# Side-chain replacements in a nanobody designed against a peroxiredoxin

Target, a thioredoxin-dependent peroxiredoxin: MIEVGKKAPALTLVNQDDDKVKLSDYAGKWVVLYFYPKDDTPGCTIEACEFSEGIKDLEKLDAIVLGCSPDDAESHRKFIAKHKLKVDLLSDPSHKVMEKYGAWGEKNMYGKIKEGVIRSTVIIDPAGKVAHHWKKVGAKGHAEKVKAKLAALREG

Starting binder, a nanobody (VHH) of 125 residues: DVQLVESGGGSVQAGGSLRLSCAASGKTFLIQVMGWFRQAPGKEREGVAAGSTGNGKTYYADSVKGRFTVSLDNAENTVYLQMNSLKPEDTALYYCAARTFANLLRYGPDDFFYWGQGTQVTVSS

Backbone model:
């Protein structure tokens, strides 16, 4: 359960390079952790490209960006290479981490109820606490909203 | 911010060696990749070599493989470039660069955020 002001759920996942990544590795940094359904689909590509385009501004705000989907590391490498992405991507094929973050659940897909990834984003502060949570978002324009929110959080 | 300071440039005869160093200071905990670019007169800036601060994985341009070695000293926040078997074609201004995302699938100038001022390497025939 994600709650602003509480510690973010722990995670240990593999990134695109097959390296284990722990959330605790980013202590002292702001972390933008976004969840998306599937590599190389139109919405997910827009979202990843927009984060990549804004990455220098996020770095000036002492933030790093991590994306997370059920895809494996090989899929992530292809996605990064194809679209020249400047983000790191984490694999959660069992969706266990996504469940802890509220990013996995029931969706209405053309009249059928199915489980899947809920596009969402969490900002985690340097102490490892949840600073903000978008429980469900659209892809286009989202990275700019995240940048604006992060700037506001840092100021006050 | 992050500041990068290069040293070790100079002139050498073809076949010789040089070792470049780049020390990072400031918010170094943000850095996940450090590396080297070069720009010869009349040419575009090109990636030479880079290393990940976390896992030690490296990238090398094809033109330098087997001759150049990148290494990192995380305790000193310093990246090195050992350049052996130097050729006149290696003559260029060499820049240290750094960034905060880890993947080594992208190694263009636009993929790096922090830059040193450059150190000249000149290799004479």
């Amino acid at each position: 359960m994600i709650e602003v002001g509480k510690k973010a759920p722990a995670l240990t996942l593999v990134n695109q390079d097959d390296d284990k990544v722990k959330l605790s590795d980013y202590a002292g940094k702001w972390v933008v952790l976004y969840f998306y359904p599937k590599d190389d689909t139109p919405g997910c590509t827009i979202e990843a490209c927009e984060f990549s385009e804004g990455i220098k501004d996020l770095e000036k705000l002492d933030a790093i960006v991590l994306g997370c989907s059920p895809d494996d590391a090989e899929s992530h490498r292809k996605f990064i290479a194809k679209h020249k992405l400047k983000v790191d991507l984490l694999s959660d094929p069992s969706h266990k981490v996504m469940e802890k973050y509220g990013a996995w659940g029931e969706k209405n897909m053309y009249g059928k109820i199915k489980e899947g990834v809920i596009r969402s984003t969490v900002i985690i502060d340097p102490a490892g606490k949840v600073a903000h949570h978008w429980k469900k978002v659209g892809a286009k324009g989202h990275a700019e909203k995240v940048k604006a929110k992060l700037a506001a959080l840092r100021e006050g | 911010d992050v500041q990068l300071v290069e040293s070790g440039g100079g002139s050498v005869q073809a076949g010789g060696s040089l070792r470049l160093s780049c020390a990072a200071s400031g918010k170094t905990f943000l850095i996940q990749v450090m590396g080297w670019f070069r720009q010869a007169p009349g040419k575009e800036r090109e990636g030479v070599a880079a290393g990940s601060t976390g896992n030690g994985k490296t990238y090398y341009a094809d033109s330098v493989k087997g001759r150049f070695t990148v290494s990192l000293d995380n305790a000193e926040n310093t990246v090195y470039l050992q350049m052996n078997s130097l050729k006149p074609e290696d003559t260029a201004l060499y820049y240290c660069a750094a960034r905060t995302f880890a993947n080594l699938l992208r190694y263009g100038p636009d993929d790096f955020f922090y830059w040193g001022q450059g150190t000249q390497v000149t290799v004479s025939s």

Residues are numbered sequentially along each chain, not by an antibody scheme. All structures and changes in binding described here were computed, not measured in the laboratory.

## The site

The nanobody covered a highly charged surface of loops, helices and short strands. Its CDR1 lay against the target's K29 and D62, and its CDR2 reached the acidic D17 and D19. CDR3 stretched from the target's helical I55, K56 and E59, across the segment from K84 to D88, to Q16, R77 and I80.

Each mutant carried one replacement and was compared with the parent sequence, meaning the best design up to that point.

## S52K

The binder's S52, in CDR2, had no steady contact with the target. With lysine in its place, recognition of the target was predicted to improve greatly.

K52 lay against the target's D17 and formed salt bridges with D17 and D19. A long, positive side chain probably reached acidic groups that serine could neither reach nor neutralize. This mutant became the parent sequence.

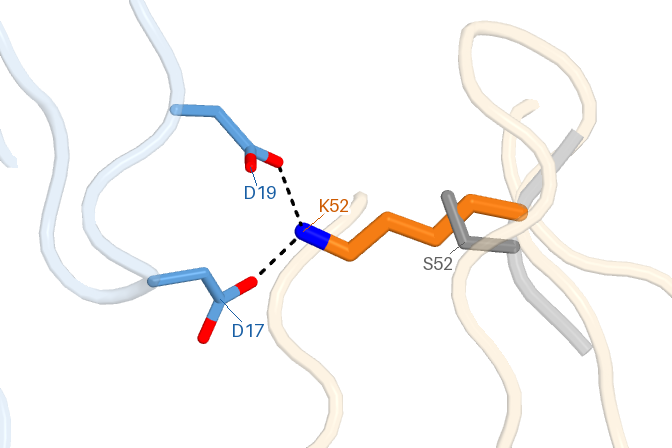
S52K beside the target's D17 and D19, with the old side chain in gray, the new one in orange and target residues in blue. Dashes in these pictures mark polar contacts in a single prediction; some don't hold up in repeat predictions, and the text doesn't count them.

## K27S

In CDR1, K27 formed a salt bridge with the target's D62. Predicted binding under K27S was impaired.

Serine made no lasting contact, and the binder's K52 no longer rested against D17. The loss of the charge pair with D62 was the simplest explanation. The parent sequence kept K27.

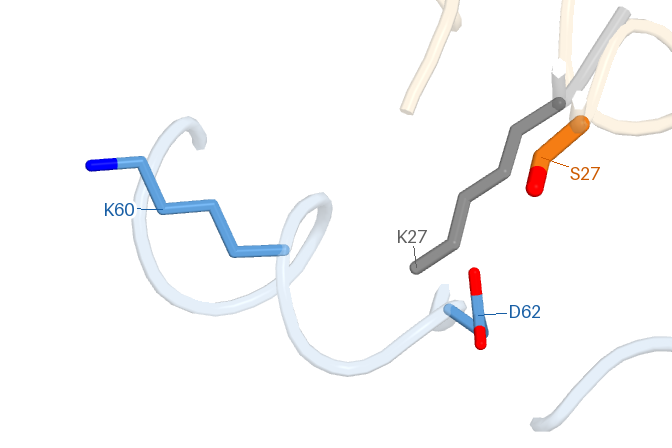
K27S with the target's K60 and D62.

## A102N

A102, in CDR3, hydrogen-bonded through its backbone to the target's D88. When introduced into this binder, A102N had little effect on predicted binding.

Asparagine kept that bond and added one to the target's N15. The binder's L104 gained a backbone bond to D17, while K52 lost its packing there. New hydrogen bonds may bring little net gain, since polar groups must give up water to form them. The replacement was not carried forward.

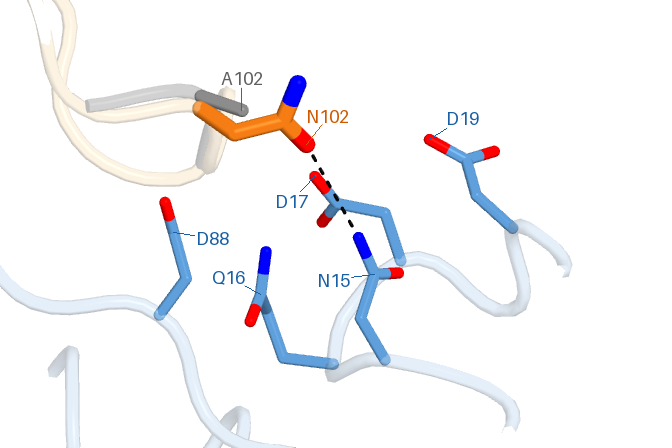
A102N with the target's N15, Q16, D17, D19 and D88.

## R106L

R106, in CDR3, lay against the target's K84. Variant R106L was predicted to be strongly affinity-enhancing.

Leucine touched both K84 and K86. Nearby, the binder's N103 gained a hydrogen bond to the backbone of the target's L85, and L104 settled against D17 and bonded to it through its own backbone. Leucine probably suited the hydrocarbon stems of the lysines while removing a positive charge from their vicinity. The parent sequence became S52K/R106L.

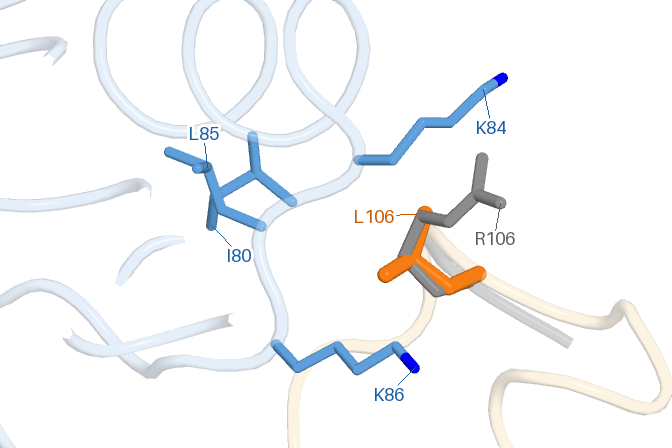
R106L with the target's I80, K84, L85 and K86.

## N103L

In CDR3, N103 touched the target's Q16 and I80, hydrogen-bonded to the backbone at L85 and V87, and bonded to D88 through its own backbone. What N103L did to modelled binding was weaken it sharply.

Leucine kept the packing and the D88 bond, but the bonds to L85 and V87 vanished, as did L104's packing against D17. Leucine resembles asparagine in size but lacks its amide, so it probably left the target's backbone groups without partners. N103 was retained.

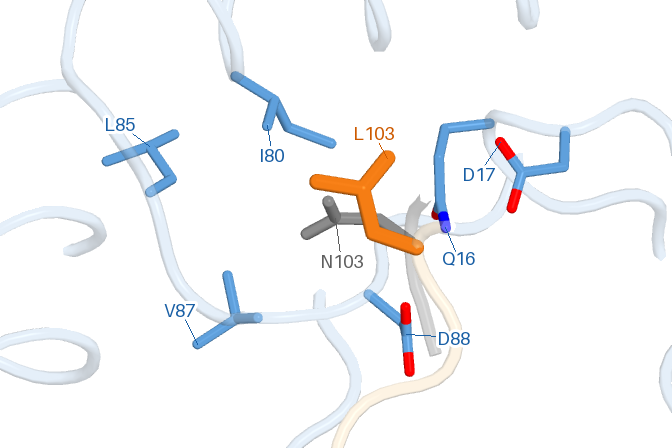
N103L with the target's Q16, D17, I80, L85, V87 and D88.

## L106Y

The parent's L106 rested against the target's K84 and K86. With tyrosine there, recognition of the target was expected to deteriorate severely.

Y106 touched I80 and K84 and hydrogen-bonded to the backbone at K84 and L85, but no longer met K86. The contacts alone did not explain so large a decline, although the rigid ring may have fitted less well than leucine. L106 stayed.

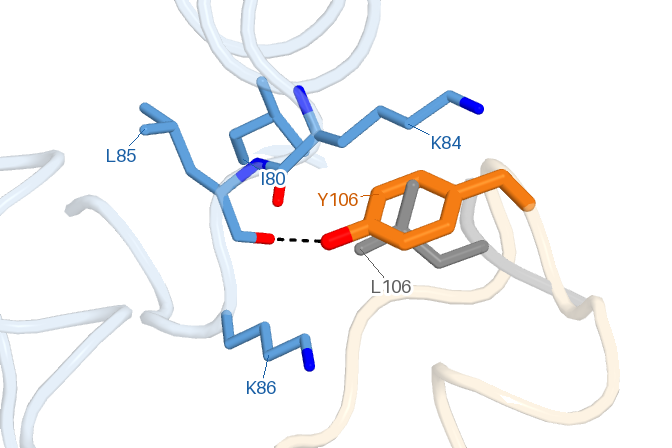
L106Y with the target's I80, K84, L85 and K86.

## F101W

F101, in CDR3, lay against the target's K86. Computed binding under F101W was impaired.

Tryptophan kept that contact and also reached the target's I55. Elsewhere, the binder's K27 gained a bond to the backbone of K60, while L104 lost its packing against D17. The larger ring may have nudged CDR3 out of its preferred position. Phenylalanine was kept.

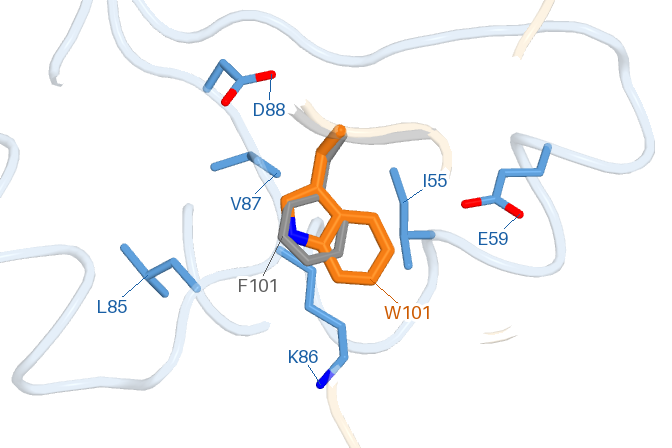
F101W with the target's I55, E59, L85, K86, V87 and D88.

## L104Q

L104, in CDR3, leaned on the target's D17 and hydrogen-bonded to it through the backbone. When introduced into the parent sequence, L104Q impaired predicted binding.

Glutamine preserved both interactions. The binder's K52 lost its packing against D17, and K27 gained a bond to the backbone of K60. These shifts offered no clear explanation, though a more flexible, polar side chain may have steadied the loop less well. The parent sequence was unchanged.

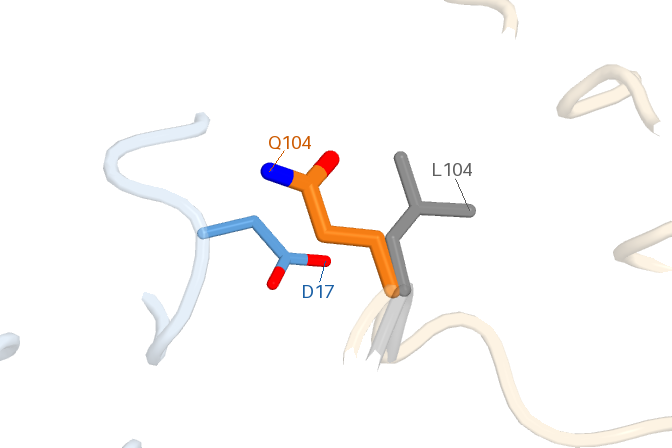
L104Q with the target's D17.

## N103Q

The binder's N103 bonded to the target's backbone at L85 and V87 while touching Q16 and I80. Variant N103Q was computed to be affinity-lowering.

Glutamine kept the contacts with Q16, L85 and D88 but lost those with V87 and I80, and L104 no longer leaned on D17. The decline was milder than with leucine. An amide therefore seemed useful here, but the extra methylene probably put it out of register. Asparagine remained.

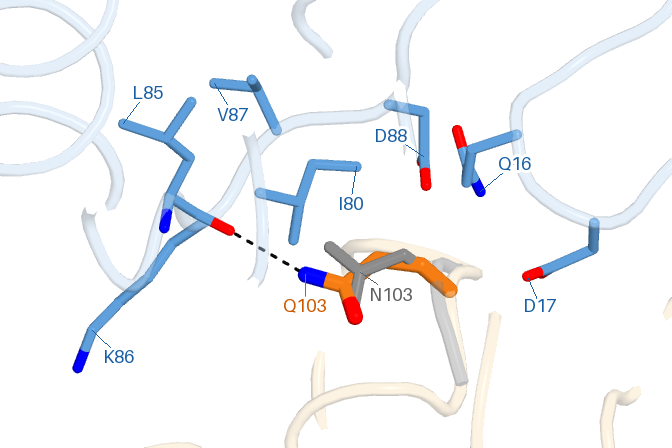
N103Q with the target's Q16, D17, I80, L85, K86, V87 and D88.

## T100H

T100, in CDR3, touched the target's helical E59. T100H left predicted binding about as it was.

Histidine kept that contact, reached I55 and hydrogen-bonded to its backbone. The position evidently had room for a ring, but the added contacts brought no clear advantage. The replacement was not adopted.

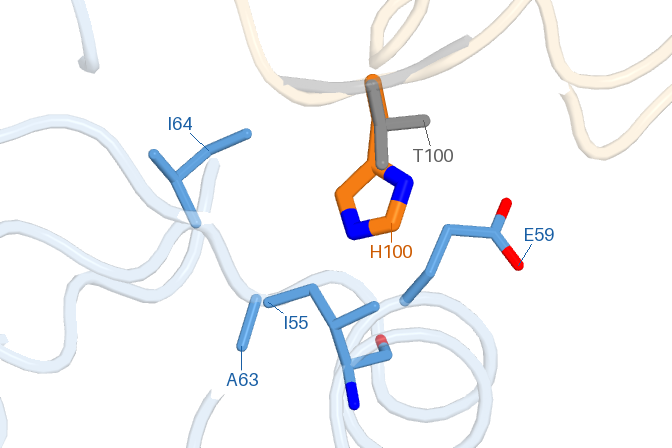
T100H with the target's I55, E59, A63 and I64.

## A102R

The parent's A102 met the target only through its backbone bond to D88. With arginine substituted, recognition of the target was predicted to deteriorate greatly.

The backbone bond survived, but arginine formed no salt bridge despite the acidic residues nearby. The binder's L30 lost contact with the target's K29, and L104 its packing against D17, while F113 gained contact with K86. As asparagine had been tolerated, arginine was probably too long to fit without shifting the binder. A102 was retained.

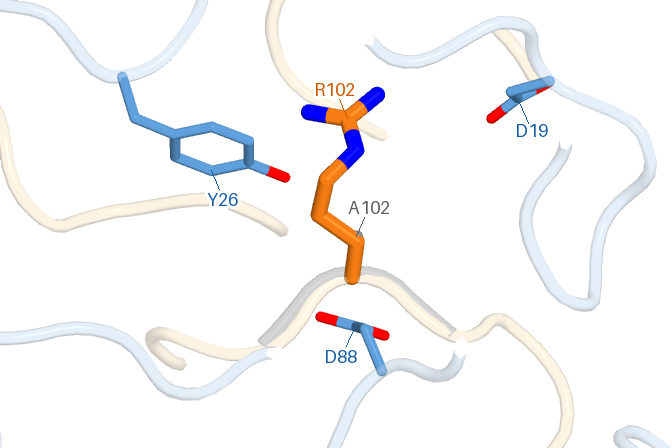
A102R with the target's D19, Y26 and D88.

## T100N

The binder's T100 had the target's E59 as its only partner. Modelled binding under T100N was essentially preserved.

Asparagine touched E59 and I64 and bonded to the backbone of A63. In CDR1, F29 lost its packing against the target's D62, and L30 against K29. Together with the histidine mutant, this suggested a position tolerant of different polar side chains. Threonine stayed.

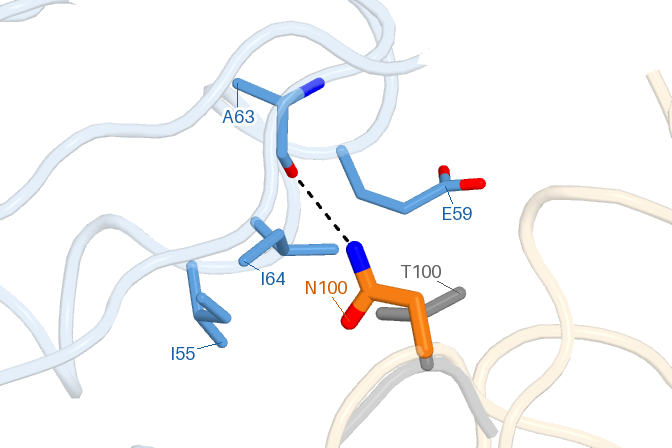
T100N with the target's I55, E59, A63 and I64.

## L104G

The binder's L104 engaged the target's D17 through both packing and a backbone bond. When introduced into this binder, L104G severely impaired predicted binding.

Glycine kept the backbone bond, but neither it nor K52 nestled against D17. K27 again bonded to the backbone of the target's K60. Removing the side chain probably both uncovered D17 and loosened CDR3, which would explain a larger decline than with glutamine. Leucine was kept.

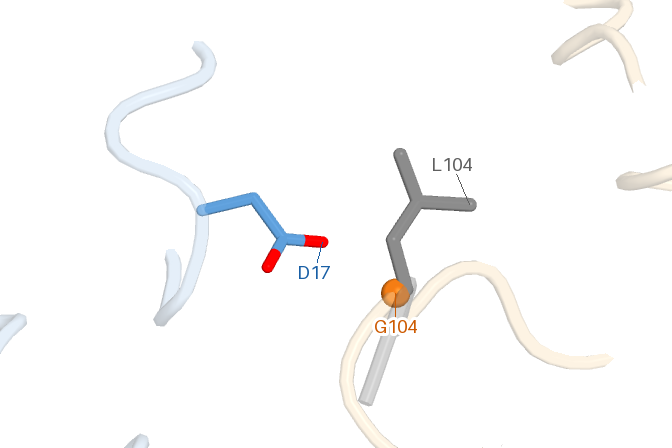
L104G with the target's D17.

## L106S

In the parent sequence, L106 spanned the target's K84 and K86. Variant L106S was predicted to be affinity-lowering.

Serine made no steady contact. The N103 bond to L85 and the L104 bond to D17, both gained with R106L, disappeared, and in CDR1 K27 replaced F29 in packing against D62. Removing arginine's charge was thus unlikely to be the whole benefit of leucine, whose shape seemed to help seat the loop. L106 remained.

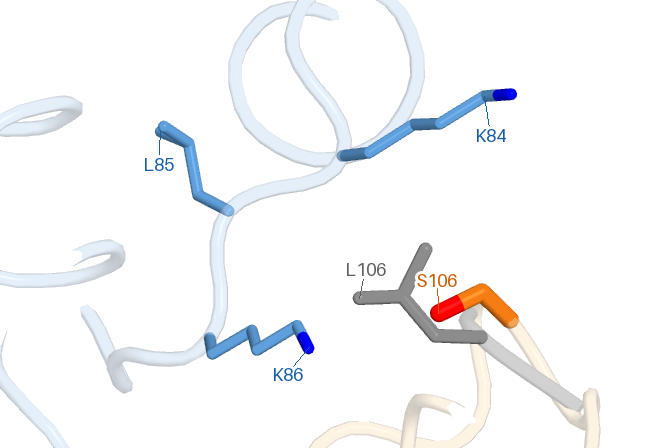
L106S with the target's K84, L85 and K86.

## N103T

The amide of the binder's N103 linked it to the target's backbone at L85 and V87. What N103T did to computed binding was weaken it.

Threonine kept the Q16 contact and the D88 bond and gained a hydrogen bond to D17. It lost L85, V87 and I80, and L104 lost its packing against D17. The short hydroxyl side chain apparently could not stand in for the amide, though it cost less than nonpolar leucine. N103 stayed.

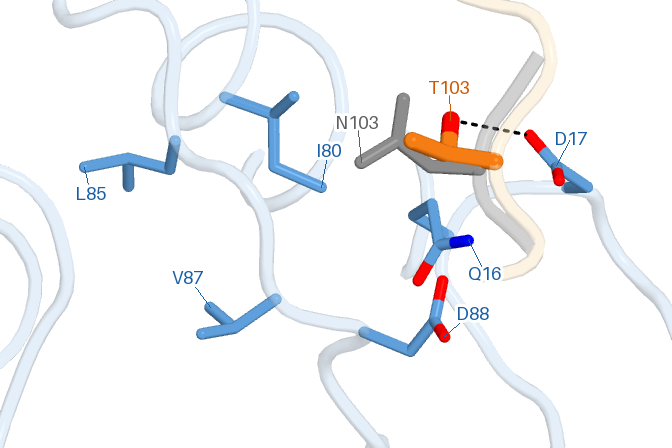
N103T with the target's Q16, D17, I80, L85, V87 and D88.

## L105Y

L105, in CDR3, rested on the target's helical R77 and I80. With tyrosine in its place, recognition of the target was expected to deteriorate.

Y105 kept R77 but exchanged I80 for D17. Trading a hydrophobic partner for a charged one probably accounted for the decline. The parent sequence kept leucine.

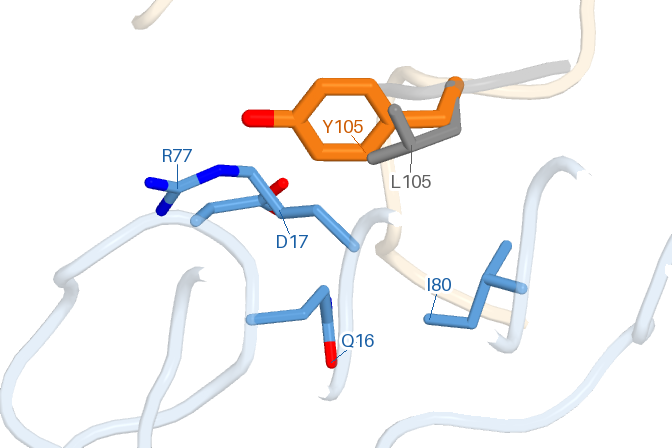
L105Y with the target's Q16, D17, R77 and I80.

## K52E

K52, in CDR2, touched the target's D17 and formed salt bridges with D17 and D19. Predicted binding under K52E was greatly impaired.

Glutamate placed a negative charge close to both aspartates. The binder also lost the N103 bond to L85, the L104 bond to D17 and F29's contact with D62. Repulsion probably disturbed the wider interface, supporting charge as the reason lysine had helped. K52 was retained.

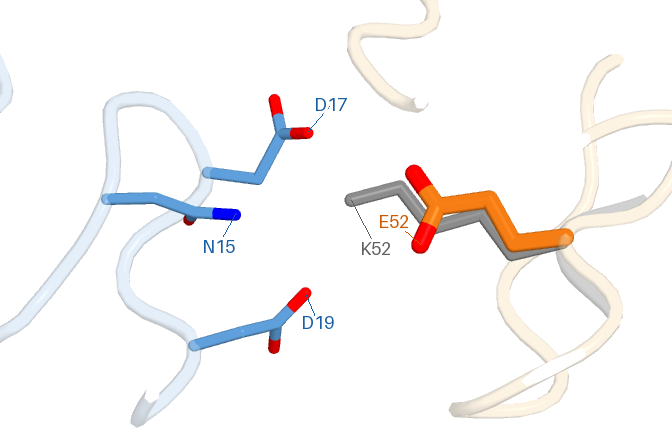
K52E with the target's N15, D17 and D19.

## The resulting design

The best design was S52K/R106L. It was predicted to bind far better than the starting nanobody, and its interface was modelled with confidence.

Final sequence: DVQLVESGGGSVQAGGSLRLSCAASGKTFLIQVMGWFRQAPGKEREGVAAGKTGNGKTYYADSVKGRFTVSLDNAENTVYLQMNSLKPEDTALYYCAARTFANLLLYGPDDFFYWGQGTQVTVSS

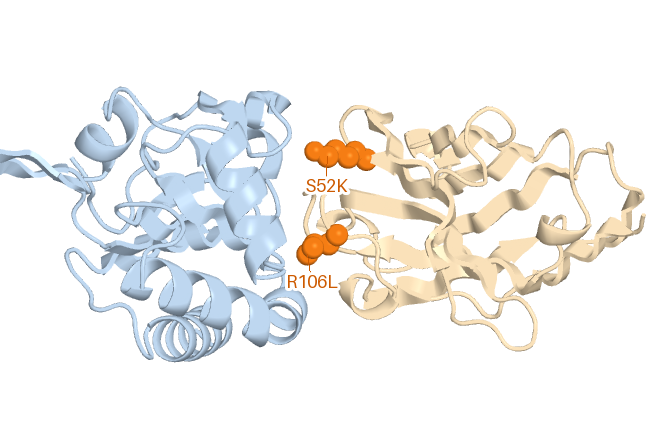
The final complex, with the target in pale blue, the binder in pale orange and the side chains that differ from the start as orange spheres.

## What this target wants from a binder

The predictions favored positive charge opposite the target's acidic patches: K52 facing D17 and D19, and K27 facing D62. In CDR3 they favored asparagine at 103, whose amide matched the target's backbone at L85 and V87. Around it they preferred moderately sized hydrophobic side chains: F101 against K86, L104 against D17, L105 against R77 and I80, and L106 against K84 and K86. Position 100 accepted threonine, histidine or asparagine, and position 102 alanine or asparagine.

The predictions argued against an acid at 52, serine at 27, arginine at 102, and bulkier rings at 101, 105 or 106. They also disfavored leucine, glutamine or threonine at 103, glycine or glutamine at 104, and arginine or serine at 106. Matching charge and shape appeared to matter more than simply adding contacts.